Client: The target is an Smr domain-containing protein from Acidobacteriota.

Target sequence: MTGKPVRIPIESEIDLHAFAPADIRSVVEEYITAAAAAGLREVRLIHGRGRGVQRGIVQAALERHPRVAEFWDDTASHLGATIAILRDHRDL

Starting binder: NEYLEYLDWLKEQGRELDEAARTAKPKSKKDARRLQTIFLIVKAQILKYIEEFLKEAEKLKKVDPELGEEVKEGAEELKEEVEAIIPQ

Predicted complex (target, then binder):
Amino acid sequence: MTGKPVRIPIESEIDLHAFAPADIRSVVEEYITAAAAAGLREVRLIHGRGRGVQRGIVQAALERHPRVAEFWDDTASHLGATIAILRDHRDL
Amino acid sequence: NEYLEYLDWLKEQGRELDEAARTAKPKSKKDARRLQTIFLIVKAQILKYIEEFLKEAEKLKKVDPELGEEVKEGAEELKEEVEAIIPQ
């Protein structure tokens, strides 16, 4: 029935410019948790090239997240985004 | 009309976010911070959709000026309303 709340599906890309710097680590943690729960295997996190501060915060959060298998710089964005591969729940 | 139907769908997403943010009952301070972060993510996704729709409304104005302007004004008002939602 369409009268129930509708949730926007979790996407395989998130633009981190939409969030305050103080929130970035928490956003990355919750986004990855949600994306992994949704079965996504590859996600793209847009943080900007700048001086690399946001990139460092993002990649440190990815390094610590138990659902992240690996990550690397997105060369198509000239270091403005990071690609992360998420663990299949069956791998754990 | 499909443009007005999509705008209505966006308005429903904004209303649901607003109600969830105002009525959330977290079980702990940790749960509250997680819910706040989740609401921020949803808010950002809705705003992204509104921005993309505004770009389509500008294109629409070139072929149907009255409908395009109506859709643009509705989307701009919705954008302000969603931006004002403050997750707890």

All structures and binding outcomes here are predictions, with no measurements behind them.

What does the first step, A20→E + V42→Y in the binder, do?

Consultant: Predicted affinity is higher, and this becomes the working design. Position 20, on helix 1, has no stable target contact before or after. On helix 2, Y42 grazes target I8 where valine made no lasting contact, and binder Q45 gains a hydrogen bond to the backbone of target P9. Neither mutation can be credited alone.

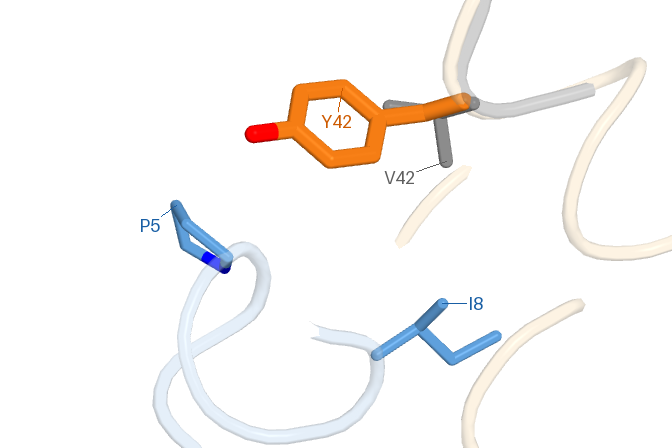
V42→Y near target P5 and I8, with the old side chain gray, the new one orange and target residues blue. Only one of the repeated predictions is pictured each time, with dashes for its possible hydrogen bonds; the discussion ignores those that don't recur across predictions.

Client: What about W9→D, on helix 1?

Consultant: The modelled interaction gets weaker, so W9 stays. Its ring rests against target I8, and aspartate loses that contact. A small, charged side chain is probably poor cover for a nonpolar patch, even though binder Y42 now reaches target V6.

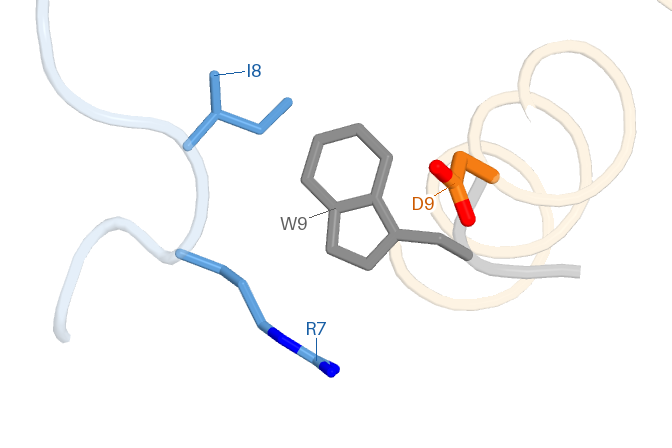
W9→D beside target R7 and I8.

Client: And R34→N + I41→Y, both on helix 2?

Consultant: That is a far poorer predicted binder. In the working design, R34 forms a salt bridge with target E30, while I41 nestles among target F19, V27, E30 and Y31. The variant cannot be placed reliably, so its contacts are unknown. Tyrosine may crowd the pocket and asparagine removes a charge, but their effects cannot be separated.

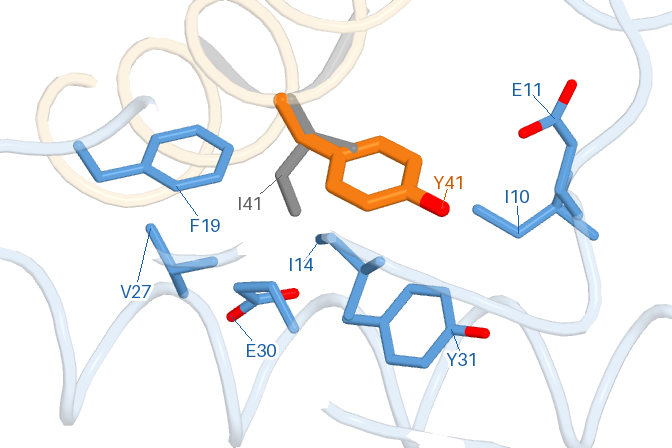
I41→Y overlaid on the working design's pose, with target I10, E11, I14, F19, V27, E30 and Y31.

Client: How does W9→M + Q13→I fare?

Consultant: Predicted affinity is lower, and the pair is dropped. Binder I13 keeps glutamine's contact with target I8 and adds target V6, but M9 loses tryptophan's hold on I8. Together with the aspartate result, this suggests the large ring matters.

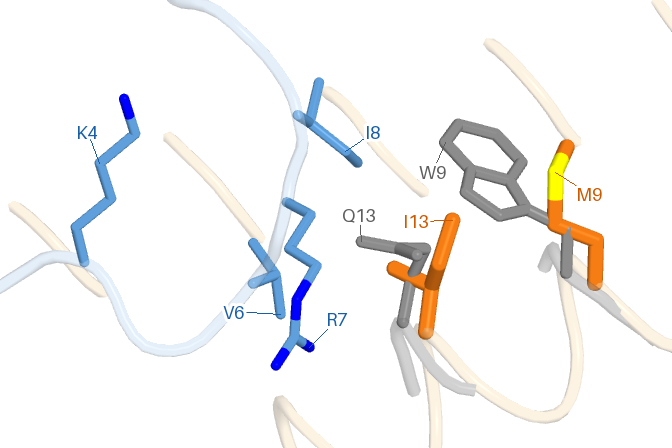
W9→M + Q13→I with target K4, V6, R7 and I8.

Client: What happens with E20→W + A44→W?

Consultant: The pair is predicted to diminish binding and is set aside. Binder position 20 still has no stable partner. A44 touches only target F19, whereas W44 also reaches I14, D15 and A18. The broader contact does not explain the decline, and either mutation could be responsible.

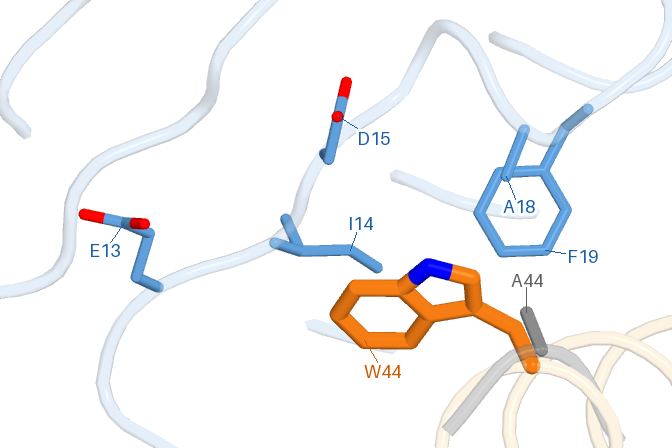
A44→W with target E13, I14, D15, A18 and F19.

Client: What does Q45→Y do?

Consultant: Predicted affinity is about the same, so Q45 remains. Glutamine touches target I8 and hydrogen-bonds to the P9 backbone. Tyrosine lies along target I8, I10 and E11 and bonds to the backbone of E11 and E13 instead, apparently an even trade.

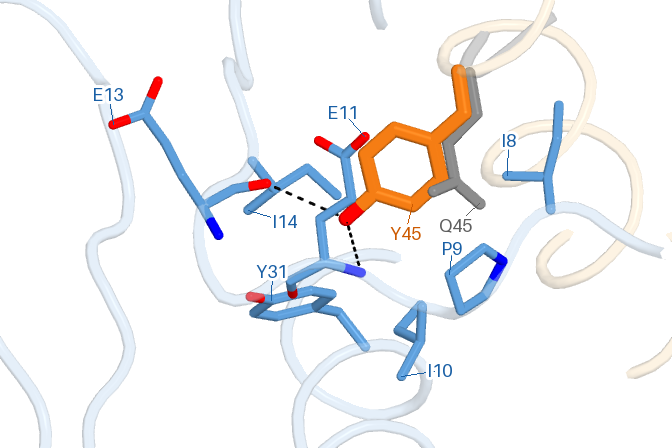
Q45→Y with target I8, P9, I10, E11, E13, I14 and Y31.

Client: And I41→V?

Consultant: The modelled interaction gets much weaker, and I41 is retained. Valine still meets target F19 and V27 but no longer reaches E30 or Y31. It is just one carbon smaller, which suggests that filling this largely hydrophobic pocket matters greatly.

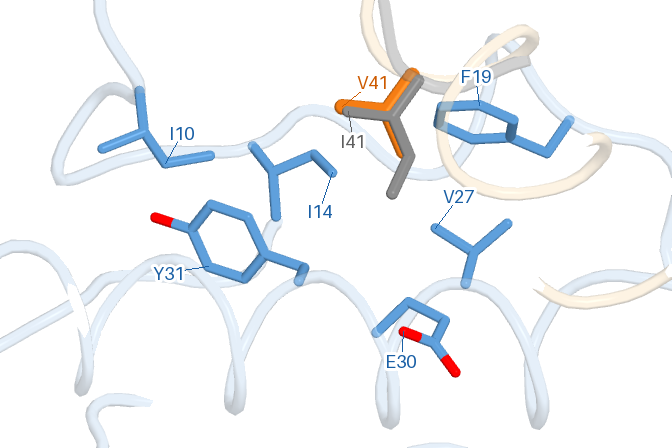
I41→V among target I10, I14, F19, V27, E30 and Y31.

Client: What comes of Q36→R?

Consultant: It is predicted to boost binding and joins the working design. Glutamine at this helix 2 position has no lasting partner, while arginine forms a salt bridge with target D23. Its length and positive charge appear to suit that acidic spot.

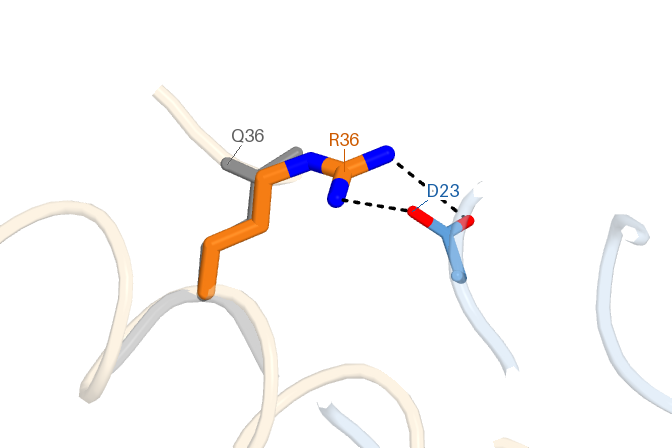
Q36→R with target D23.

Client: How about I38→Q, on the same helix?

Consultant: This is a better predicted binder, so the mutation is carried forward. Isoleucine only brushes target E30, whereas glutamine hydrogen-bonds to it. An amide is plausibly a better neighbour for a carboxylate than a hydrocarbon is. Binder Q13 also picks up contact with target R7.

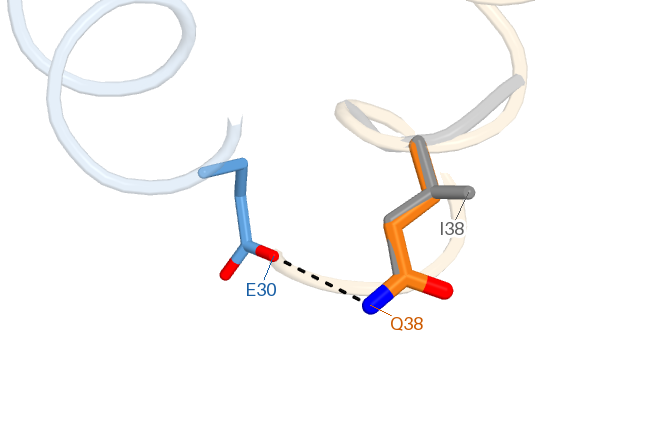
I38→Q with target E30.

Client: What does the step Y42→D give?

Consultant: Lower predicted affinity, so Y42 stays. In the current working design, its ring lies against target R7. Aspartate makes a salt bridge with that arginine, but the bridge between binder R34 and target E30 disappears. The new charge pair may not repay the loss of both the ring and that bridge.

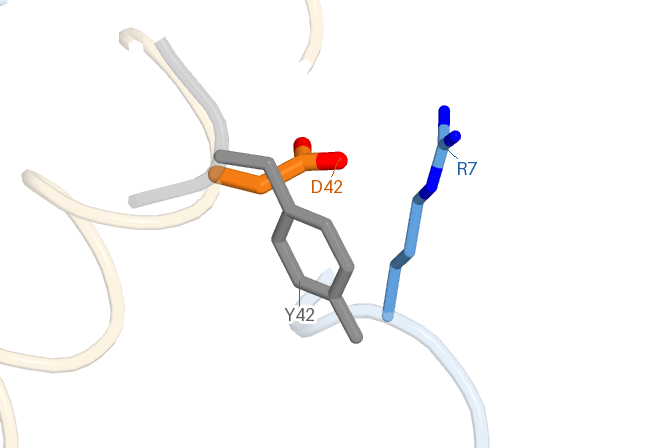
Y42→D with target R7.

Client: And Q13→T + Q45→Y?

Consultant: The modelled interaction gets weaker, and neither is kept. Binder Q13 by now hydrogen-bonds to the backbone of target V6 and I8 and touches R7 and I8; threonine retains only the nonbonded contact with I8. Y45 makes the same contacts as in its earlier step. The binder also shifts, losing the salt bridge that E20 has come to form with target R7, along with Y42's contact with R7 and L40's with target D23. Since Q45→Y alone is neutral on an earlier design, shortening residue 13 is the likelier cause, though that is not isolated.

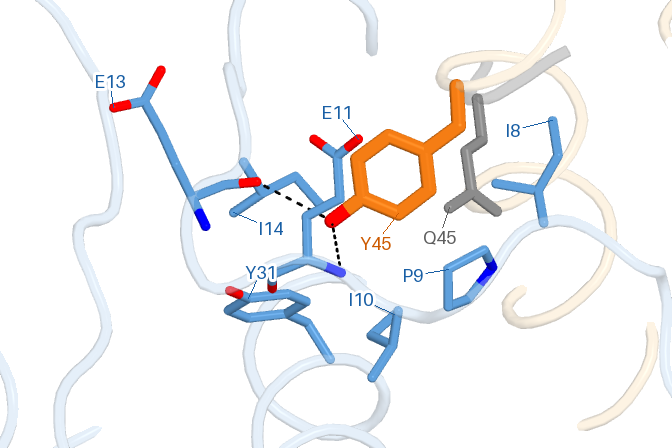
Q45→Y from this pair, with target I8, P9, I10, E11, E13, I14 and Y31.

Client: What about L78→F, on helix 3?

Consultant: It makes a poorer predicted binder and is dropped. Neither side chain engages the target, yet binder Q13 loses its contact with target R7 and its bond to the I8 backbone, and binder L40 leaves target D23. Binder Y6 and W9 gain contacts with target K4 and P5, respectively. The bulkier ring may act indirectly, by changing how the helices sit together.

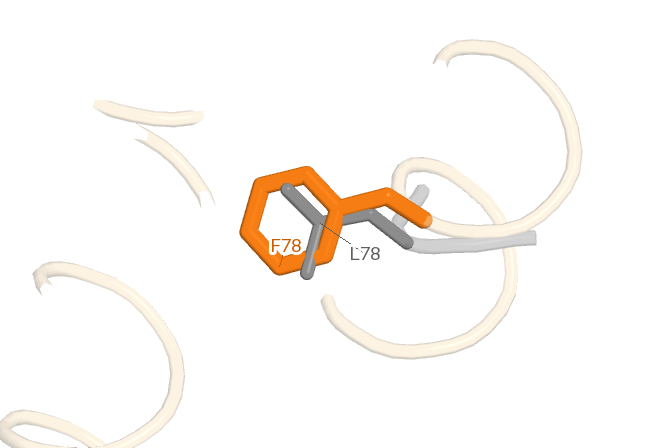
L78→F, with no target residue close enough to draw.

Client: How does R34→A + A44→L turn out?

Consultant: Predicted affinity is far lower, so the working design stands. Alanine only skims target E30, giving up arginine's salt bridge. L44 adds target A18 to the F19 contact, while binder L40 loses target D23. The missing bridge, crowding at position 44, or both could account for it.

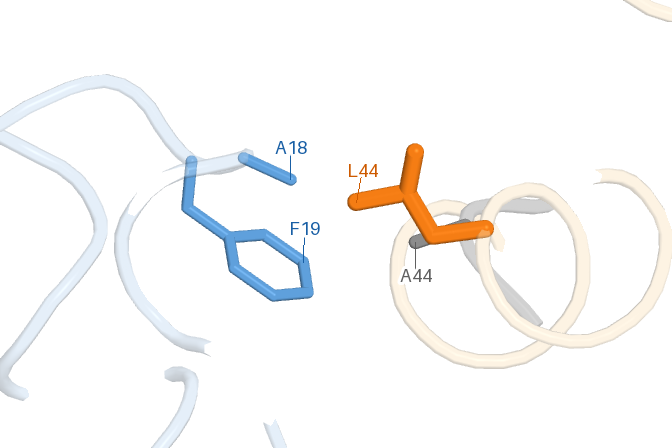
A44→L with target A18 and F19.

Client: What does E5→D do, early in helix 1?

Consultant: Predicted binding is essentially unchanged, and E5 stays. Glutamate has only a glancing contact with target M1, and aspartate has no stable one, so there seems little to lose.

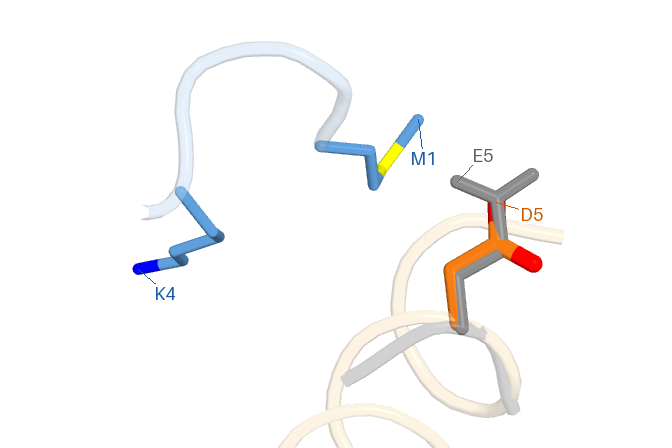
E5→D near target M1 and K4.

Client: And E5→V?

Consultant: The modelled interaction holds level, and valine is not adopted. The faint contact with target M1 goes, along with the charge. Binder W9 gains a hydrogen bond to the backbone of target V6, and binder E12 meets target P5, without evident benefit.

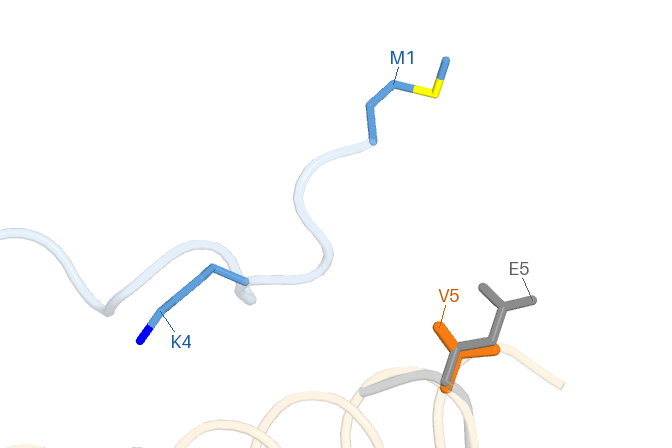
E5→V near target M1 and K4.

Client: What happens with I41→M?

Consultant: It is a comparable predicted binder, and I41 remains. Methionine reaches target F19, V27, E30 and Y31 just as isoleucine does, although binder R34 loses its bridge to E30. A flexible hydrophobic chain apparently fills the space that valine cannot.

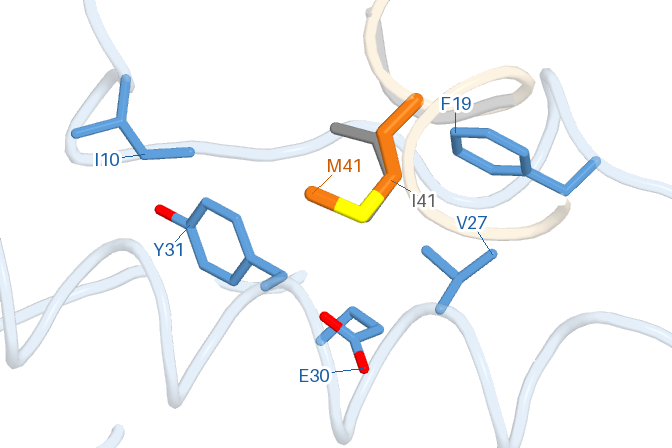
I41→M among target I10, F19, V27, E30 and Y31.

Client: How about A44→W + Y49→W?

Consultant: Predicted affinity hardly moves, so neither is kept. W44 again spreads from target F19 onto I14, D15 and A18. W49 preserves tyrosine's contact with target I8 and its hydrogen bond to E11, but leans on P9 in place of E11. Again, extra bulk brings no net gain.

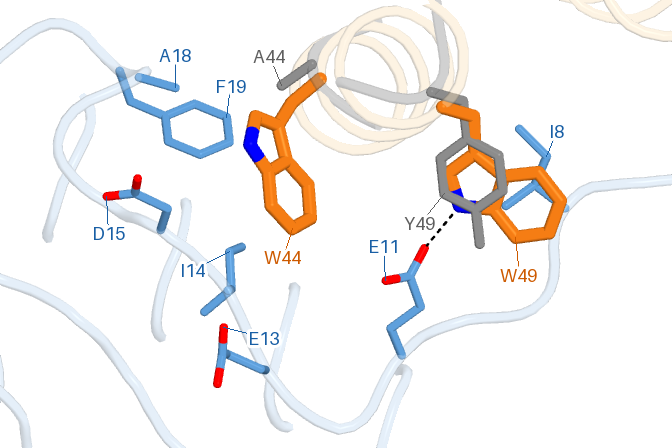
A44→W + Y49→W with target I8, E11, E13, I14, D15, A18 and F19.

Client: What does E5→I give?

Consultant: No real change in predicted binding, and the working design stays as it is. Like valine, isoleucine loses the marginal contact with target M1, and the same contacts appear at binder W9 and E12. This position seems indifferent to acidic versus nonpolar side chains.

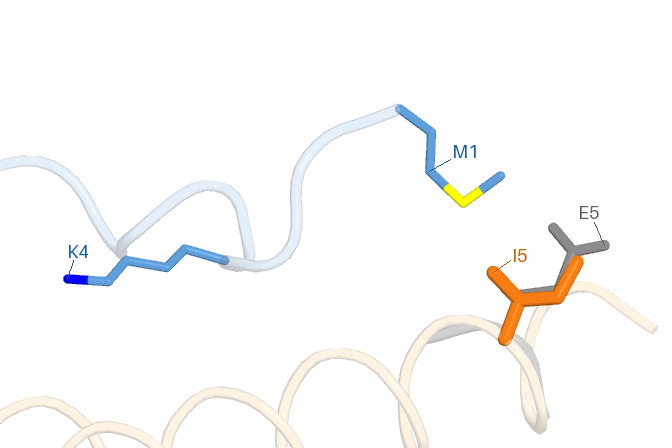
E5→I near target M1 and K4.

Client: And T37→P?

Consultant: The modelled interaction is about as strong, and T37 is retained. Both residues sit against target S26, V27 and E30, suggesting that compact shape matters more than the hydroxyl. Nearby contacts rearrange, with binder L40 gaining target V27 and binder I41 losing target F19. Proline often strains a helix, but no net cost shows here.

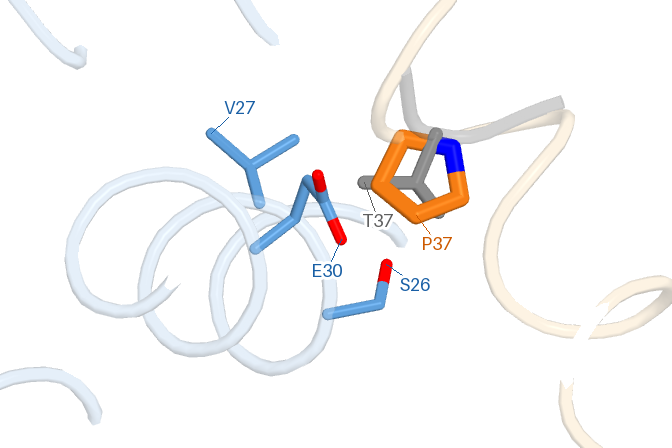
T37→P with target S26, V27 and E30.

Client: Which design comes out best overall?

Consultant: The one carrying A20→E + Q36→R + I38→Q + V42→Y. It is a far better predicted binder than the start, and its interface is modelled with confidence.

Final sequence: NEYLEYLDWLKEQGRELDEEARTAKPKSKKDARRLRTQFLIYKAQILKYIEEFLKEAEKLKKVDPELGEEVKEGAEELKEEVEAIIPQ

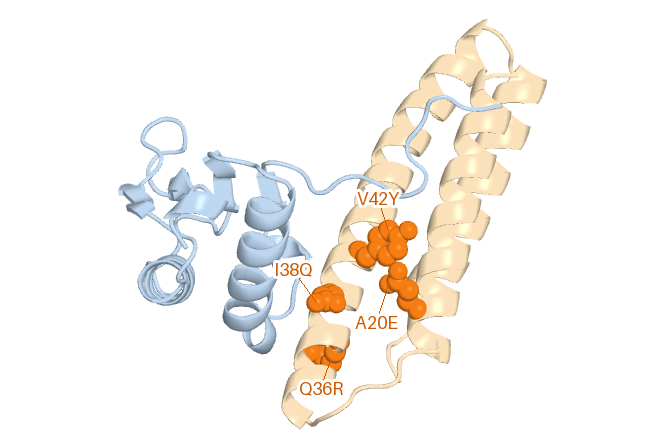
The whole final complex, with the target pale blue, the binder pale orange and side chains that differ from the start as orange spheres.

Client: So what does this target want from a binder?

Consultant: The predictions favor a hydrophobic centre on helix 2, with isoleucine or methionine at 41 reaching across target F19, V27, E30 and Y31. Binder L40 and compact residues at 37 and 44 surround it. Beside that centre, they favor polar partners for the target's acids: binder R34 and Q38 for E30, and R36 for D23. Binder K48 and Y49 pair with target E11, though K48 is never varied.

Along the target's N-terminal loop, the models favor binder W9 covering I8, Q13 and either glutamine or tyrosine at 45 bonding to the backbone, and Y42 and E20 meeting R7. Binder position 5 tolerates every replacement tried.

They argue against shrinking binder residue 41 to valine, replacing the rings at 9 or 42 with aspartate, or putting phenylalanine at 78, away from the interface. Both pairs that remove R34 sharply lower predicted affinity, one of them also placing tyrosine at 41. Enlarging residue 44 widens its contact, but no pair that does so is predicted to boost binding.